Tuning a minibinder against a Bacillales effector binding protein

The surface this binder covered ran between helices and flexible-looking loops of a Bacillales transcription activator effector binding protein, with a few strands underneath. It mixed aromatic and aliphatic side chains with exposed backbone and scattered charges. The binder was a 93-residue design with three helices. Every structure and outcome here was computed, with effects judged at the predicted interface, and nothing was measured.

Target sequence: MDFNIIERESFQVVGIKREFLCGAGDAGIPGVPEYWLESSKNGTFDQLFPLHNGEIPGLLGVTDNFNPVKNVVDYWIAVEHNGDVPSGLASIVFPASKWVVFEVRGPIPSAMINAWQQIYSGWFKVNGFEPAAKIAPIEAYFDPDLDSPNSLNQIWVAIK

Starting binder: SWRNLKNFRLYIKLMNLSPLLRVAIQIMLDSDDGDDEEIEALFDEIMALIAEVVDIVDSGDDDDDEIDDLMEEIQDLYQELIDKYREALEDDD

Folding the sequences together gives this model.
Amino acid sequence: MDFNIIERESFQVVGIKREFLCGAGDAGIPGVPEYWLESSKNGTFDQLFPLHNGEIPGLLGVTDNFNPVKNVVDYWIAVEHNGDVPSGLASIVFPASKWVVFEVRGPIPSAMINAWQQIYSGWFKVNGFEPAAKIAPIEAYFDPDLDSPNSLNQIWVAIK
Amino acid sequence: SWRNLKNFRLYIKLMNLSPLLRVAIQIMLDSDDGDDEEIEALFDEIMALIAEVVDIVDSGDDDDDEIDDLMEEIQDLYQELIDKYREALEDDD
Repeated sequence: MDFNIIERESFQVVGIKREFLCGAGDAGIPGVPEYWLESSKNGTFDQLFPLHNGEIPGLLGVTDNFNPVKNVVDYWIAVEHNGDVPSGLASIVFPASKWVVFEVRGPIPSAMINAWQQIYSGWFKVNGFEPAAKIAPIEAYFDPDLDSPNSLNQIWVAIK
Repeated sequence: SWRNLKNFRLYIKLMNLSPLLRVAIQIMLDSDDGDDEEIEALFDEIMALIAEVVDIVDSGDDDDDEIDDLMEEIQDLYQELIDKYREALEDDD
């Protein structure tokens, strides 16, 4: 899997978030695909796209703030936006860090799932990197043809 | 894909796996400090089952019953992983 190492100063993502129950229902964390679909239809994408002004392309999926006691997690739909946070949106500020940027080629969602599985089944050990566990990774969706076998998107993982 | 509504049920199930996997990864990373062999074993089993799901989907030989059985098993292991992590937090600081 193709990758690049970059160093970044602190940056911000801006978007919407929703809390989801972990382990409720049949498979995965129910409601996340519906959240994407709602957001694609209710004007959220039109609000977020013009805000993009950073290095991470496209719309960002971020899973953050897992609470094992309540069994909930936050899911974000966001863009990189360095500047003032518009009213009605929320933000995450990422600290200065090194990042591995993985190039994810293939149809979504299977290519993204396969990439995560490969990355955390030994990729860090084999390549001699260590993930920064306190910094949430980022899925970047920027290919307009998500169904294509040649669709190209990214995973950003902070490293020590 | 949401642009192509064929296999919409499969698309929804696969899209739900990404955030599940992210939570499982976070649990495993947080537990590495604690040397918890049970959490590591559950995580490895979940990862192996996800690889099986991806192999079936990529082959184009979509057996909905087989994928459903794997997804149920993943969900059961995921719930067990969360329960073990919660127990470990109560026993260790």

The binder's first helix made most of the contacts, while the second lay against a target helix and the third met target loops. Each round mutated the parent sequence, meaning the best binder so far, and was compared with it.

Round 1 tried Asn16Leu + Asp58Leu. Asn16, in the first helix, had packed against target Gly28 and Pro33 and shared a backbone hydrogen bond with Ile29. Asp58, in the second, had only grazed target Ser110. Applied to this binder, the pair was predicted to be very detrimental to binding, and it was dropped. Leu16 rested on target Ile29 and Pro30 without the hydrogen bond, while Leu58 stayed peripheral. The bulky leucine may have pushed the two backbones out of register, though either mutation could have been responsible.

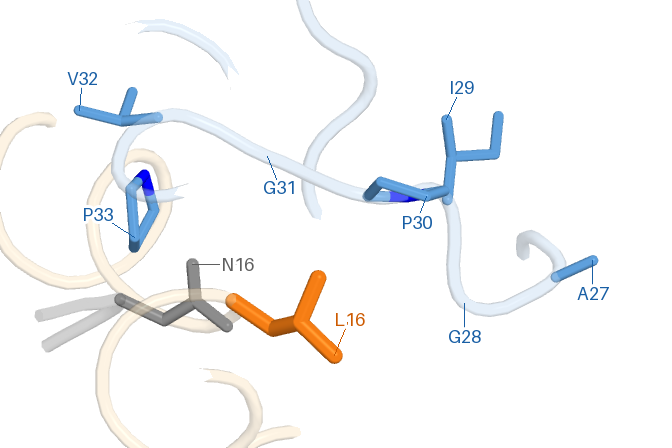
Asn16Leu beside target residues Ala27 to Pro33, with the old side chain gray, the new one orange and the target's residues blue. Here and below, any dashes link polar atoms that lie close in one sampled model; the text goes by what most predictions agree on, which may be fewer bonds.

Round 2 tried Tyr11Phe in the first helix, where the tyrosine had packed against target Pro109. When predicted binding was examined, the result was parity with the parent sequence, which stayed. Phenylalanine kept the proline contact, suggesting that the ring mattered more than its hydroxyl in this background.

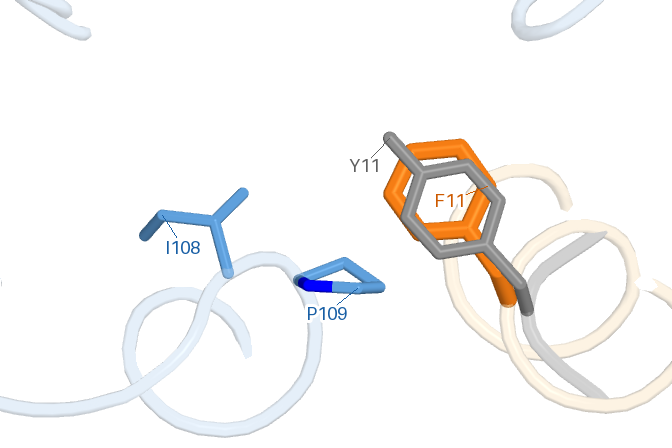
Tyr11Phe with target Ile108 and Pro109.

Round 3 tried Asp58Glu, at the second-helix position that had brushed target Ser110. The model reported essentially unaltered binding, and the mutation was not kept. The longer acid brushed target Asn114 instead, probably exchanging one marginal contact for another.

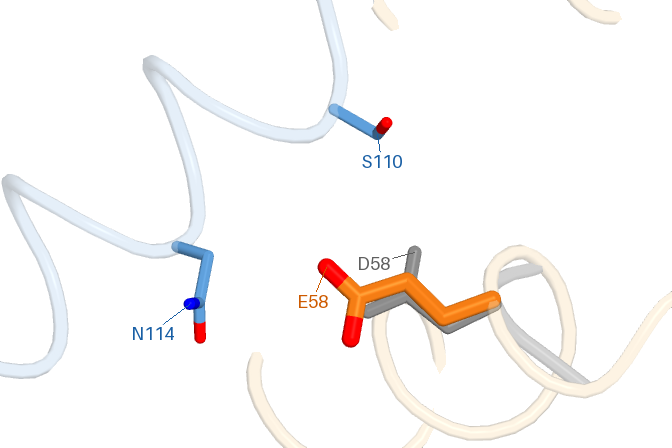
Asp58Glu with target Ser110 and Asn114.

Round 4 tried Phe43Met in the second helix, where the ring had scarcely reached target Tyr120. Judged against the parent sequence, the variant's predicted hold was looser, so it was discarded. Met43 did pack on Tyr120, and binder Asp44 formed a hydrogen bond to it, but binder Leu29 lost both Tyr120 and Ala133. The rearrangement may have cost more in established packing than it returned.

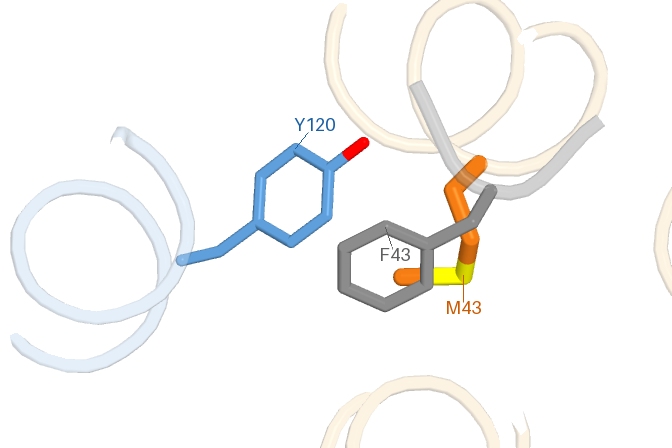
Phe43Met with target Tyr120.

Round 5 tried Gln79Lys in the third helix, where glutamine had lightly touched target Cys22, Gly23 and Asn71. Per the model, this probably did not alter affinity, and the parent sequence stood. Lysine packed on target Gly23 but formed no salt bridge, so its charge apparently added little.

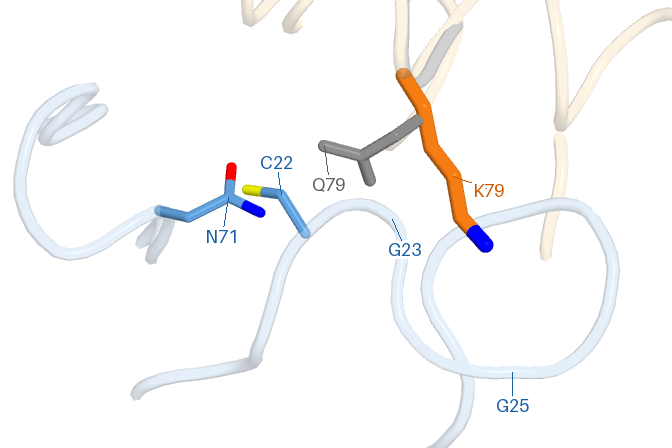
Gln79Lys with target Cys22, Gly23, Gly25 and Asn71.

Round 6 tried Trp2Tyr in the binder's N-terminal loop, where tryptophan had leaned on target Leu146. It yielded a binder predicted to grip about as firmly as the parent sequence, and it was left behind. Tyrosine made no consistent contact with the target, which suggests the tail was contributing little at this stage.

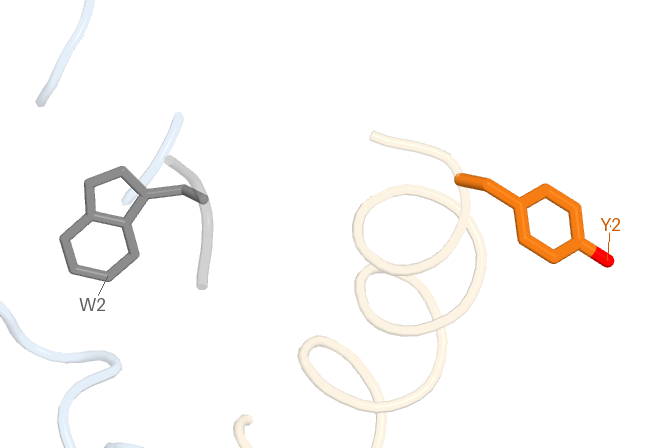
Trp2Tyr, with the old binder laid onto the new pose and no target residue close enough to draw.

Round 7 tried Ser18Leu in the first helix, where serine had hydrogen-bonded to target Glu139. In this binder the mutation was predicted to be highly beneficial for binding, and the variant became the parent sequence. Leucine gave up that bond and packed against target Met112 and Ile113. In the second helix, binder Met47 and Asp58 gained hydrogen bonds to target Gln117 and Ser110, respectively. Serine had probably underfilled a hydrophobic site: burying a leucine there can be worth more than a hydrogen bond that water could also supply.

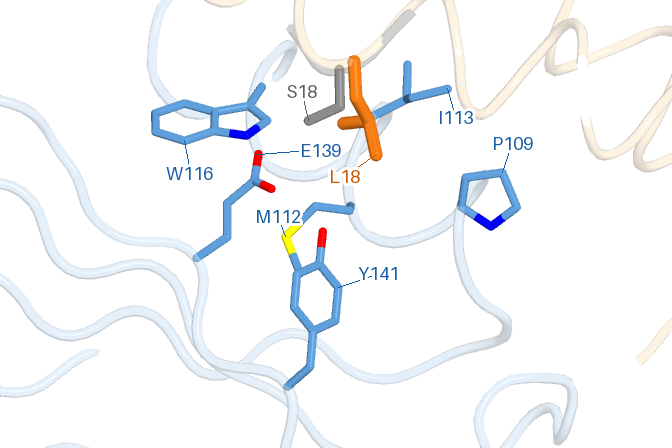
Ser18Leu with target Pro109, Met112, Ile113, Trp116, Glu139 and Tyr141.

Round 8 tried Leu20Val + Arg86Tyr. Leu20, in the first helix, had packed on target Gly28, and Arg86, in the third, had hydrogen-bonded to the backbone of target Pro68. Predicted binding showed a large loss relative to the parent sequence, and neither mutation was kept. Val20 still met Gly28, while Tyr86 lay against target Pro68 and Val69 without the hydrogen bond. Arginine is well suited to exposed backbone carbonyls, and valine is less comfortable in a helix than leucine, so both changes may have hurt.

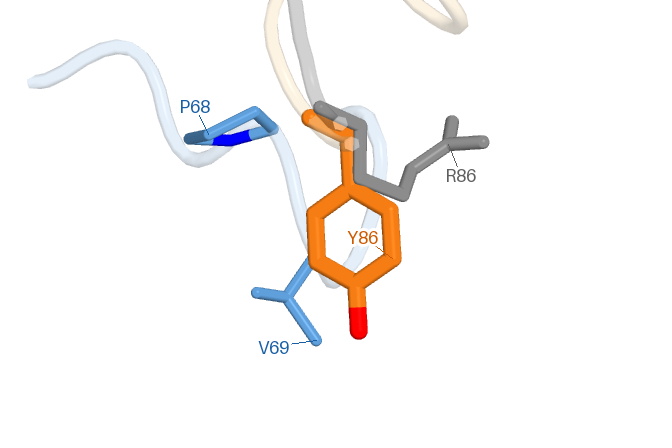
Arg86Tyr with target Pro68 and Val69.

Round 9 tried Ile25Phe in the first helix, where isoleucine had sat against target Trp116 and Tyr120. Modelled binding came out about the same, and the parent sequence remained. The ring kept Tyr120 and reached target Phe124 and Pro131, but left Trp116. Binder Arg22 also lost Trp116, so the gains and losses may have cancelled.

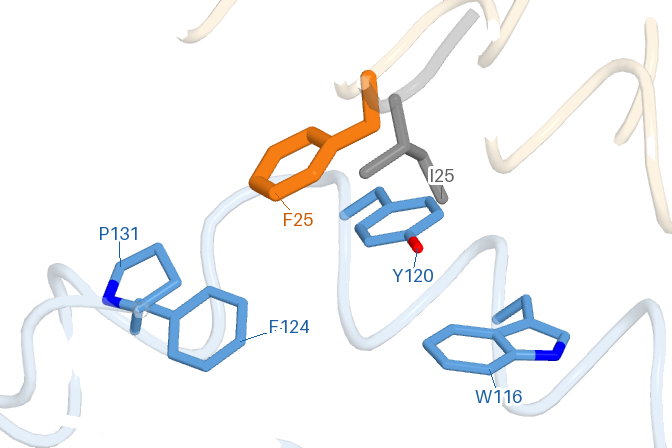
Ile25Phe with target Trp116, Tyr120, Phe124 and Pro131.

Round 10 tried Met15Phe + Leu29His, both in the first helix. Met15 had packed on target Pro33 and Pro109, and Leu29 on target Tyr120 and Ala133. Next to the parent sequence, this variant had a looser predicted hold and was set aside. Both positions kept their partners: Phe15 added target Trp36, and His29 added target Pro131 and a hydrogen bond to Tyr120. These contacts do not explain the decline. Partly burying a polar histidine or crowding in a rigid ring might, but the two were not tested apart.

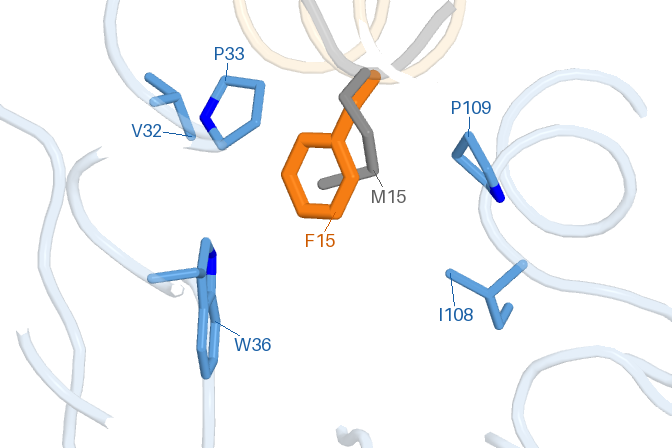
Met15Phe with target Val32, Pro33, Trp36, Ile108 and Pro109.

Round 11 tried Asn16Ser + Pro19Val in the first helix. Asn16 had touched target Gly28, Ile29 and Pro33, with its backbone bonded to Ile29, and Pro19 had packed on target Ile29 and Val32. According to the model, the pair probably boosted affinity, and it joined Leu18 in a new parent sequence. Ser16 kept Gly28 and the backbone bond, while Val19 kept proline's partners and added target Tyr75. In the tail, binder Trp2 gained target Phe45 and Tyr141, and binder Arg3 bonded to the backbone of target Ser40. A smaller residue at 16 and release from proline's backbone constraint may have let the helix settle, though the credit belongs to the pair.

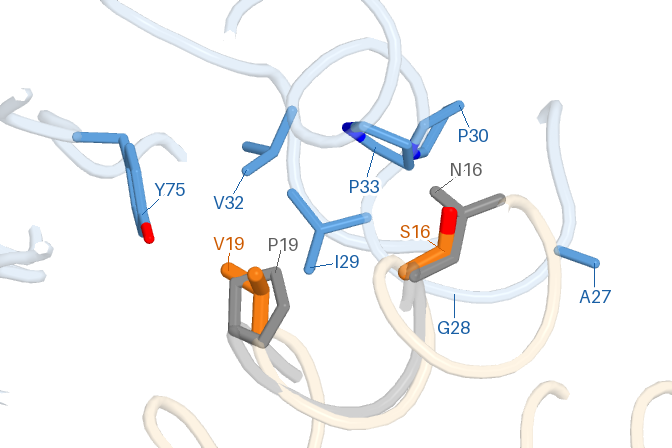
Asn16Ser + Pro19Val with target Ala27 to Pro30, Val32, Pro33 and Tyr75.

Round 12 tried Ala51Ser in the second helix, where alanine had made only glancing contact with target Gln117. The resulting binder was expected to grip just as firmly as the parent sequence, which was retained. Serine hydrogen-bonded to Gln117, perhaps merely replacing bonds that both side chains could make with water.

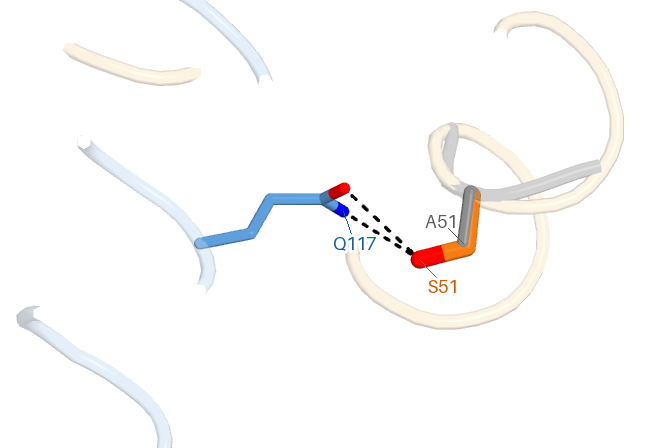
Ala51Ser with target Gln117.

Round 13 tried Leu5Val + Val19Thr. Leu5, in the tail, had skimmed target Asp147, and Val19 had packed on target Ile29, Val32 and Tyr75. Together they were predicted to be neutral for binding and were not carried forward. Val5 had no lasting target contact, while Thr19 kept all of valine's partners. The two side chains have nearly the same shape, so fit may matter more than strict hydrophobicity at position 19.

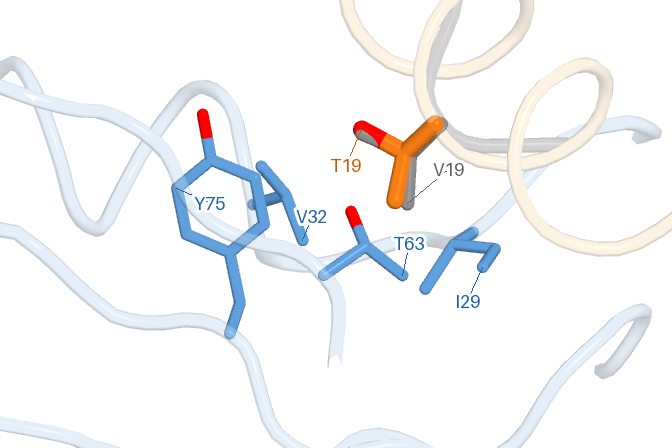
Val19Thr with target Ile29, Val32, Thr63 and Tyr75.

Round 14 tried Ile12Lys in the first helix, where isoleucine had rested on target Pro33. Computed binding was on a par with the parent sequence, so nothing changed. Lysine kept Pro33 and formed a salt bridge with target Glu34, while binder Tyr11 lost a hydrogen bond to the Pro33 backbone. Exposed salt bridges often add little, and this one may only have offset that loss.

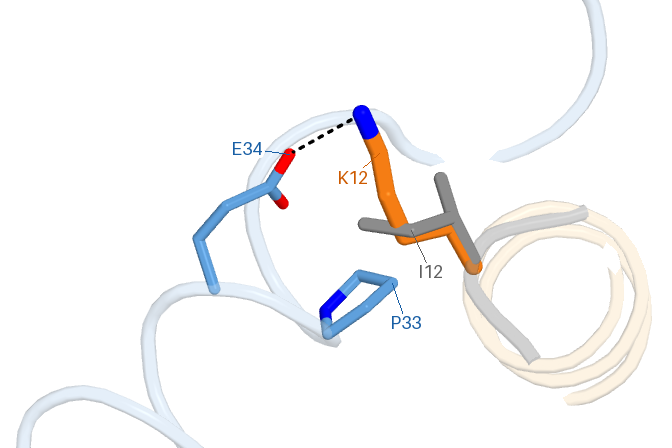
Ile12Lys with target Pro33 and Glu34.

Round 15 tried Arg22Phe in the first helix, where arginine had packed against target Thr63, Trp116 and Pro137. The model indicated impaired binding, and the mutation was dropped. Phenylalanine kept the same partners, but binder Ser16 lost target Gly28 and its backbone bond to Ile29, and binder Val19 lost target Tyr75. The rigid ring may have shifted the helix, and it also removed a positive charge near target Glu139.

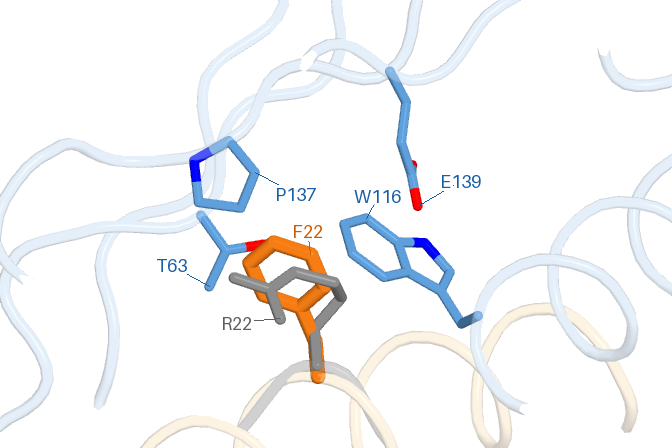
Arg22Phe with target Thr63, Trp116, Pro137 and Glu139.

The best design overall was the round 11 variant, carrying Asn16Ser + Ser18Leu + Pro19Val. It was predicted to bind far better than the starting binder, and its interface was modelled with confidence.

Final binder: SWRNLKNFRLYIKLMSLLVLLRVAIQIMLDSDDGDDEEIEALFDEIMALIAEVVDIVDSGDDDDDEIDDLMEEIQDLYQELIDKYREALEDDD

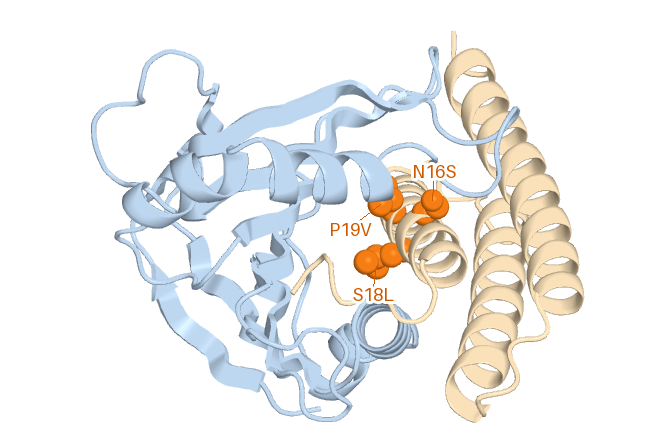
The whole final complex, with the target pale blue, the binder pale orange and the side chains that differ from the start as orange spheres.

For this target, the predictions favored a closely fitted first helix. The clearest preference was for leucine at binder position 18, against target Met112 and Ile113. A small serine at 16 worked together with valine at 19, where threonine also seemed acceptable, keeping the backbone bond to target Ile29 while reaching Val32 and Tyr75. Around that core, the best design kept hydrophobic side chains at binder positions 15, 25 and 29, facing the target's prolines and aromatics. It also kept arginine at 22, against target Trp116, and at 86, bonded to the loop backbone at target Pro68 and Val69.

The predictions disfavored phenylalanine at binder position 22 and methionine at 43. Leucine at 16 or 58, valine at 20, tyrosine at 86, phenylalanine at 15 and histidine at 29 were suspect only as members of losing pairs. New polar contacts from positions 12 and 51 brought no predicted gain. What the predictions rewarded was filling the hydrophobic site while preserving the backbone hydrogen bonds to the target's loops.